Client: How does the starting design sit on its target, an aryl sulfotransferase from Ectocarpus?

The target sequence: MEGASKMSSQMDQQQQRTPFRELPRRPKMPLPPRWLMLDDTSRNIVNIHSMVNGVCQLYRQEENATNELIRTFETRDDDVFVCTFSKSGTTWVQQIITLLLNGGVQGEKSYSEAVPWMEWLTFKFGEHEDPAIRDAEAKGWTLATIKSTPDRRFMKTHANLKNLPAGSAKGLKVIYVARNPKDVCVSLYHHVKNKRPDTFSGEFSDHIRSFVEGSQMNGPWFDHVLEWWEAANADPEHILFLHYEAMLAEPQEHIRKIAEFAGINYTPDILAKADAASSLSAMKRNPKTNLYPSKKHLRKGGAGGWRDSFTVRESEAFDEIYREQMEGSGLRMDFGEGLVM

The starting 92-residue minibinder: MTKEEIQIVLNALRPAIQRSKNRNIAKGNDESAAIAQELLDQGAAVQAMLADPDVSDDEAEAALAQLIDDYSLLLMRNMIQDGDFDGDDDDD

The two are predicted to dock like this:
Amino acid sequence: MEGASKMSSQMDQQQQRTPFRELPRRPKMPLPPRWLMLDDTSRNIVNIHSMVNGVCQLYRQEENATNELIRTFETRDDDVFVCTFSKSGTTWVQQIITLLLNGGVQGEKSYSEAVPWMEWLTFKFGEHEDPAIRDAEAKGWTLATIKSTPDRRFMKTHANLKNLPAGSAKGLKVIYVARNPKDVCVSLYHHVKNKRPDTFSGEFSDHIRSFVEGSQMNGPWFDHVLEWWEAANADPEHILFLHYEAMLAEPQEHIRKIAEFAGINYTPDILAKADAASSLSAMKRNPKTNLYPSKKHLRKGGAGGWRDSFTVRESEAFDEIYREQMEGSGLRMDFGEGLVM
Amino acid sequence: MTKEEIQIVLNALRPAIQRSKNRNIAKGNDESAAIAQELLDQGAAVQAMLADPDVSDDEAEAALAQLIDDYSLLLMRNMIQDGDFDGDDDDD
């Protein structure tokens, strides 16, 4: 630590470490596995989540149910997972697939019906005594439904590689989408505050700390993205790694890549229709893609919007951690406005 | 956890549960609002345990863990009431 002279000689010595690492960390309290708190005696912050195999996940995602799914889920050679860290374009890819499977137009199924969220199974709704919770199982996607369908299966997940219920199918494919972590951080904050305000009581600066530390759903962004990046480099036939920002720049080209990778037939007309119908404005107007309009689930597209939320100090601190975590990976992210790191 | 650490967590949880109650009232979810009130009462019981010298740190921690577990069930009800069957992701 050249910053050791900074820490040892005077408190304001130039540390080479980021501000997140300069902040005194309170000793970790022995907390139950279903939640974690960012504790600051001046702010008393709540942050509710579950731990699944050492990774923070959404509250009530059950570790035992997840492990049972990993152990028992039978995959097929033509299965496709759509996988992202949260807020990295999952709904967009779900809609693209939905449109491609129906000739470029919205069919009977919403994106959530066509590409169901596999973690739904890990909540074990039917095991609860509260009928309001128990009866929800019948309204959603079930394991029996997924196992019995004669159709090709496209499934959404936010799993780290180790938590993916990959089964034994050798032909299984994954489409992974990565988005720059500052835009993800901002998007996730707004999502939590708008849709799940009861789970997190901190301000944006608290959220940045939680995001970097991985004390929120999907764990540390760095671990998630790098694990999938390395897997994609090792097995590009079965893992397609896409960048959200590249999709924004060339949407029809990426729709074509998705169709070819997944083995979905297309024509230039189908690609053009899918592009038009999967744009942010089209998805906002379509009730099968804007499922919660009063909650503003489809907020704002684009790259570089993080600049409206991060202070200069926060951005600089984040960059130091980012550079350390991403060093040697070969993965570069587009932060908008020409900033590529 | 020590009782001092448990007190810090309880101070953060109480306002969060109160906000959940208020949101459920505003949405007309009377049963969920009543559950939130029960959780506030449970939090008051944990608060009383912190003041009781006959209650150990471990006993208080177990009661806090139960409160948090029960609160997470209210969060599941909120998810279901809001129709959030597509999970945590949406386009930004």

Consultant: Its first helix lies along target M29, V46 and D198. Its third rests against target Y59, R60, F123, F125 and I133, and an acidic tail reaches target K156, K195, R196 and R299. Every structure and outcome here is computed, not measured in an assay. Each variant is compared with the baseline, the best design so far.

Client: Would L73F, R77H and D91R help or hurt the interaction?

Consultant: They are predicted to hurt. Binder H77 loses the arginine's salt bridge to target D130, F73 shifts off target I133, and R91 gives up a backbone hydrogen bond with target R299. Any of these could contribute.

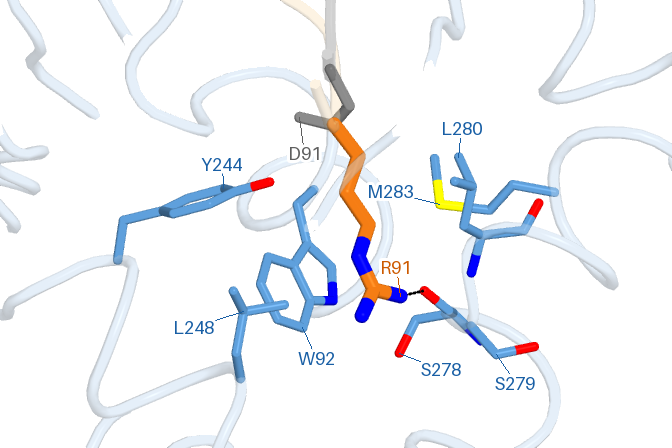
D91R near target W92, S279 and L280, with old side chains gray, new ones orange and target residues blue. Each close-up shows one of several predicted models, with close polar atoms joined by dashes; the description keeps to bonds found in a majority of the models.

Client: Do E5Q, L64K and D89M favour or disfavour binding?

Consultant: They disfavour it in the prediction. Binder Q5 leaves target M29, K64 loses a faint contact with target W35, and M89 trades target T90 for Y292. A weaker hold around target M29 and W35 may explain it.

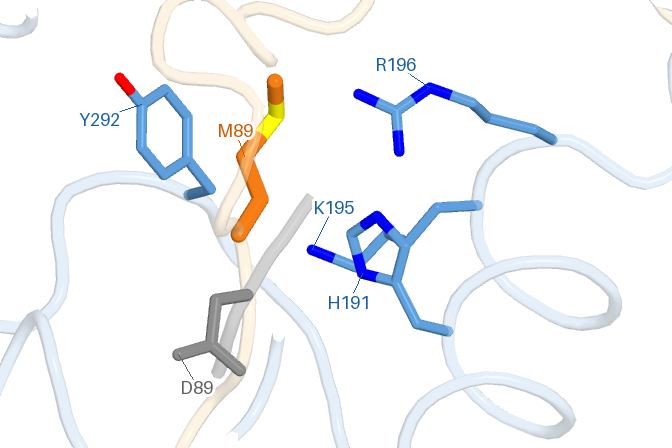
D89M near target K195, R196 and Y292, with the old binder laid onto the new pose.

Client: Imagine a version differing only by I68V and D69P. How would its affinity compare?

Consultant: Far lower predicted affinity, with no reliable placement on the target. Binder I68 lies against target W35 in the baseline, and D69 pairs with target R34 and R60. Proline removes that charge and probably disrupts the third helix.

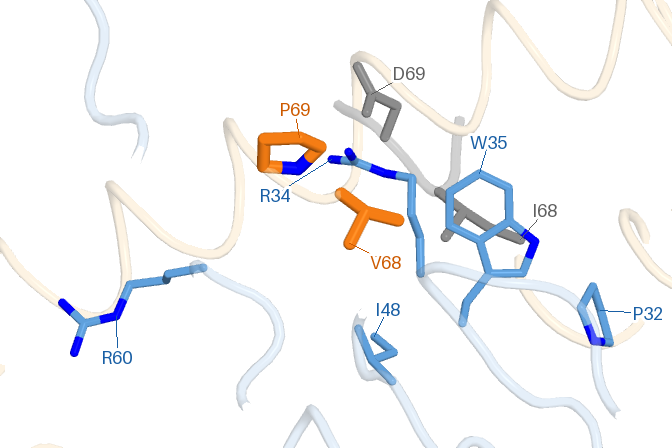
I68V and D69P with target R34, W35 and R60.

Client: Would a variant with I8Q, K27R and D88I beat the baseline?

Consultant: Probably not; they are predicted to be even. None of the new side chains makes a lasting contact. Binder position 88 loses its salt bridge to target R196, while position 27 no longer holds a positive charge near target K295, so the effects may cancel.

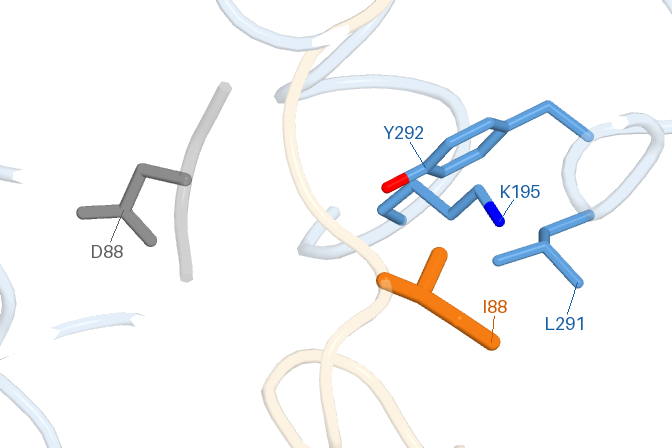
D88I near target K195, L291 and Y292, with the old binder laid onto the new pose.

Client: Gain, loss or no change from M79Q and F85Y?

Consultant: A predicted loss. Binder Q79 swaps greasy contacts with target L58 and F123 for hydrogen bonds to Y59 and R60, while Y85 stays on target W120. Binder D69 and S72 lose their bonds to target R60, so the new bonds may merely displace old ones.

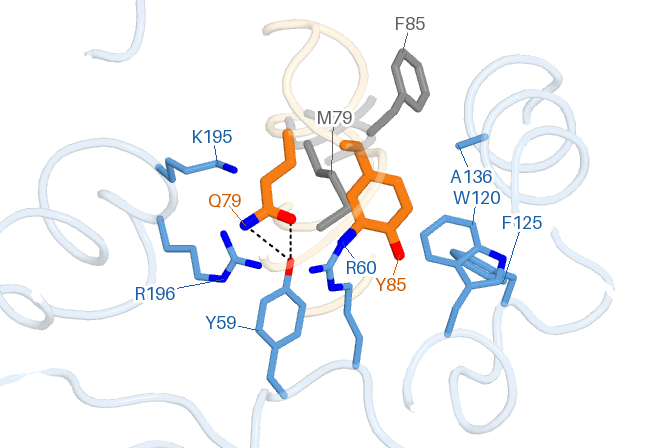
M79Q and F85Y near target Y59, R60 and W120, with the old binder laid onto the new pose.

Client: Is the variant with R14Q, M76F and F85D a gain, a loss or neutral?

Consultant: A computed loss. Binder position 14 stays out of contact. F76 keeps target R60, F123 and F125 and adds Y59, but leaves H128 and I133. Binder D85 moves from target W120 to W117; replacing a ring with a charge among tryptophans is plausibly costly.

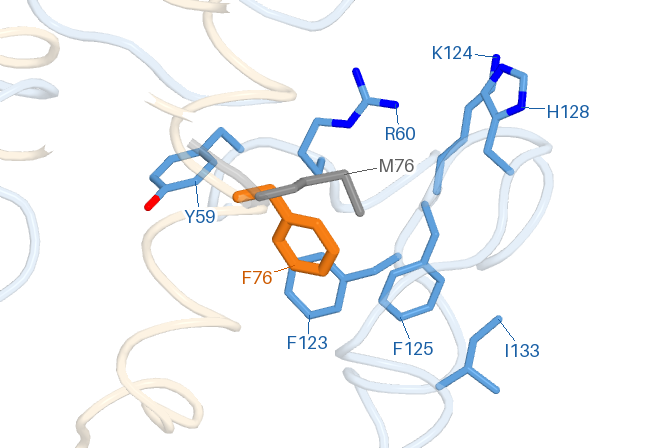
M76F among target Y59, R60, F123 and F125.

Client: Would M76F with D88S help or hurt?

Consultant: They are predicted to help, and this becomes the baseline. Binder F76 adds target Y59 and this time keeps I133, its ring suiting the aromatic surroundings. S88 exchanges the salt bridge to target R196 for hydrogen bonds with Y111 and K195. Neither edit is tested alone, but the previous loss may lie with M76F's companions.

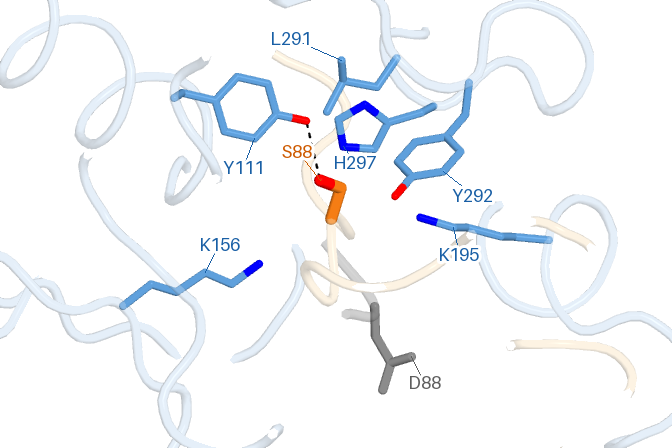
D88S near target Y111, K195, Y292 and H297, with the old binder laid onto the new pose.

Client: Do A16L, D86N and S88D favour or disfavour binding?

Consultant: They favour it in the prediction, and all carry into the new baseline. Binder L16 reaches beyond target V46 to D198, F200 and S201, probably filling space alanine leaves empty. N86 keeps its hydrogen bond to target S112, leaving Y292 and adding a backbone bond to K156. The restored binder D88 bonds to target Y111, as serine does. The credit cannot be divided.

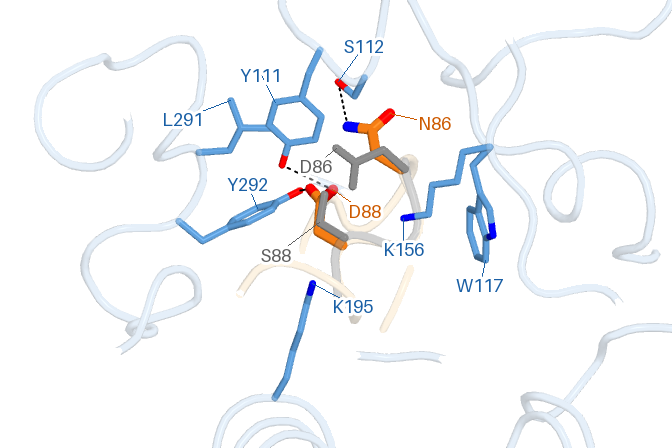
S88D and D86N near target Y111, S112, K156 and Y292.

Client: Imagine only D69S and F76Y changed. How would affinity compare?

Consultant: Far lower predicted affinity. Binder S69 loses the salt bridge to target R60, and Y76 loses target Y59 and F123. The added hydroxyl may fit this largely nonpolar site poorly, though the lost charge could matter as much.

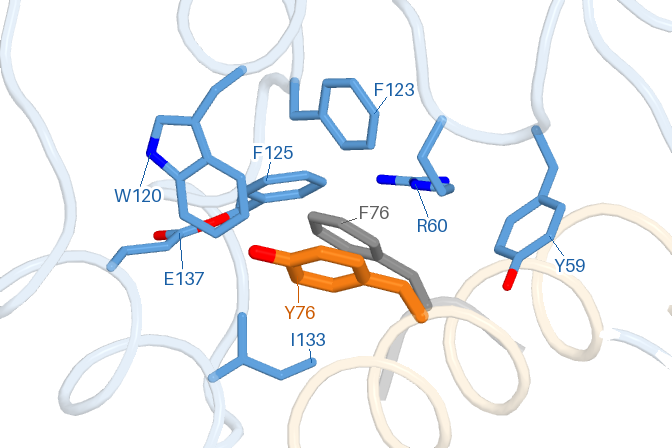
F76Y among target Y59, R60, F123, F125 and I133.

Client: Would a variant with L13R, L16R and D90E beat the baseline?

Consultant: Probably not; it is predicted to fall far short. Binder R13, like the leucine, only grazes the target, and R16 merely brushes the patch L16 fills. Binder A12 loses target N44, I45 and V46, suggesting that the long, charged arginines unseat the first helix. E90 also loses its hydrogen bond to target T90.

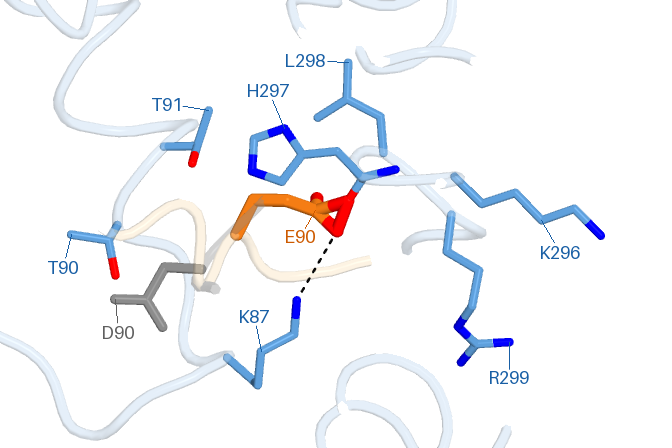
D90E near target K87, T90, T91 and H297.

Client: Gain, loss or no change from D69N, F76A and D84A?

Consultant: A predicted loss, and the pose shifts. Binder N69 keeps only a hydrogen bond to target R60, A76 retains only target F125, and A84 loses the salt bridges to target K195 and R196. Both packing and charge pairing probably suffer.

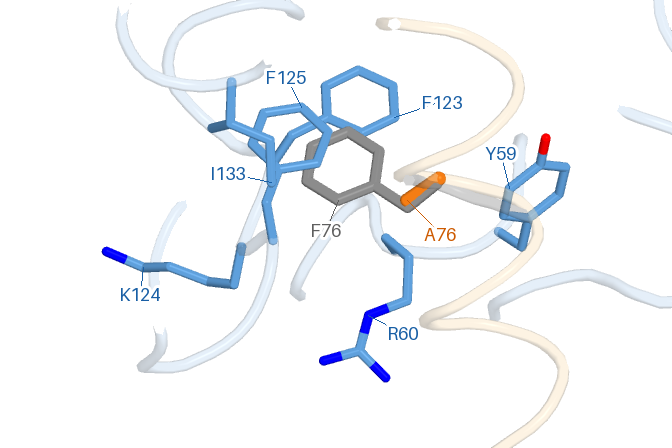
F76A among target Y59, R60, F123, F125 and I133.

Client: Are L73V, R77H and D92E a gain, a loss or neutral?

Consultant: A computed loss, although binder E92 gains a salt bridge to target R299. The shorter V73 leaves target H128 and I133, and H77 again loses the pairing with target D130. Those losses presumably outweigh the gain at the tail's tip.

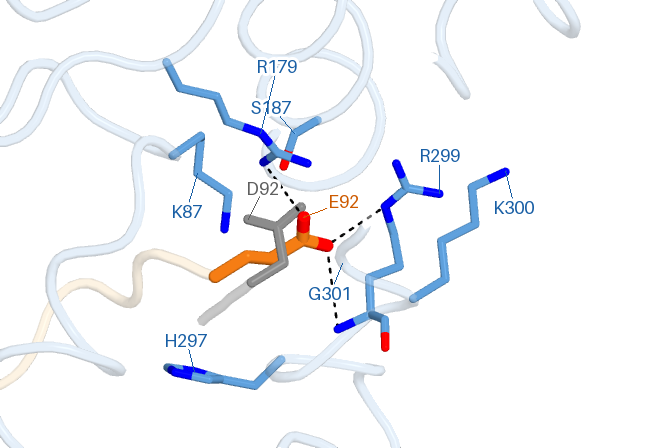
D92E near target R179, S187 and R299.

Client: Would S20L, F85Y and N86E help or hurt?

Consultant: They are predicted to hurt. Binder L20 still touches target D198 but cannot make serine's hydrogen bond. Y85 keeps target W120 and loses K139, while E86 keeps its bond to target S112 and loses the one to K156. New salt bridges from binder R19 and R23 to target D198 apparently don't compensate.

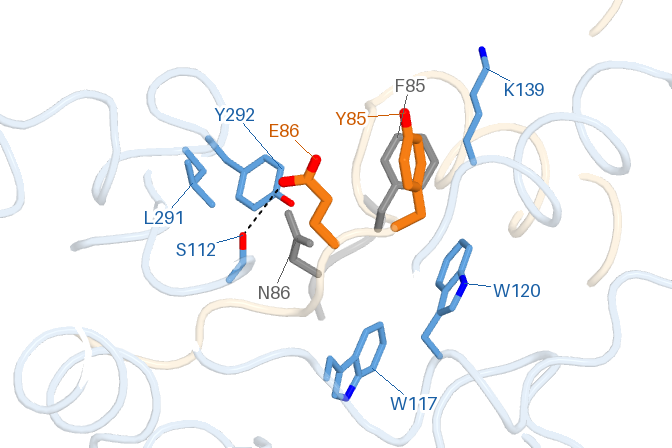
N86E and F85Y near target S112, W120 and K139.

Client: Do F76I and D90S favour or disfavour binding?

Consultant: They disfavour it in the prediction. Binder I76 loses target Y59 and I133, perhaps because a smaller, branched side chain cannot span the site. S90 trades target T90 for T91 and H297.

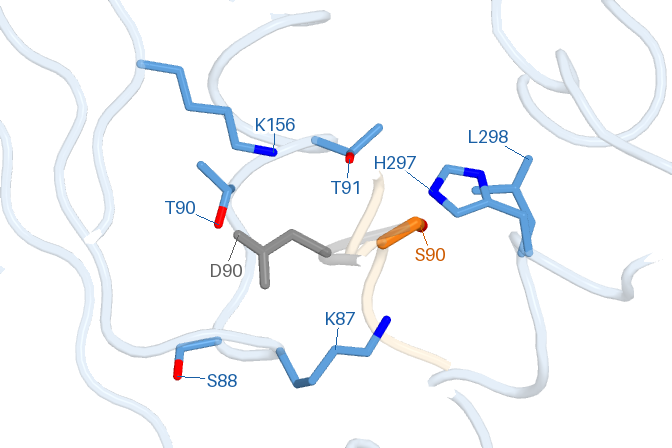
D90S near target K87, T90, T91 and H297.

Client: Which design comes out best overall?

Consultant: The one carrying A16L, M76F and D86N, with position 88 back at aspartate. It has a confidently modelled interface and is predicted to bind far better than the start.

Its sequence: MTKEEIQIVLNALRPLIQRSKNRNIAKGNDESAAIAQELLDQGAAVQAMLADPDVSDDEAEAALAQLIDDYSLLLFRNMIQDGDFNGDDDDD

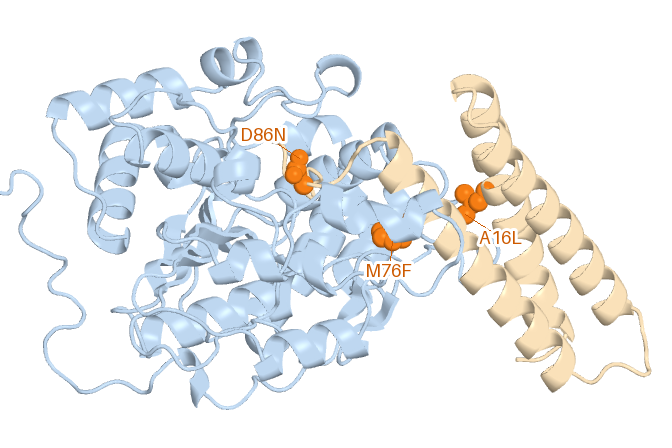
The whole final complex, with the target pale blue, the binder pale orange and side chains that differ from the start as orange spheres.

Client: So what does this target want from a binder?

Consultant: The edits come in groups, so single preferences are inferences. On the third helix, the predictions favour phenylalanine at binder position 76, among target Y59, F123, F125 and I133, with nonpolar L73 and M79 alongside. Around that core, they favour binder D69 paired with target R60, and binder R77 with target D130.

On the first helix, they favour leucine at 16 against target V46 and F200, and serine at 20 bonding to target D198. In the tail, they favour binder D84 beside target K195 and R196, F85 on target W120, N86 by target S112 and D90 by target T90. Binder position 88 looks more tolerant.

They weigh against proline in the third helix, arginines at 13 and 16, histidine at 77, and removing the charge at 69. Tyrosine, alanine or isoleucine at 76, and tyrosine or aspartate at 85, also appear only in variants predicted to bind less well.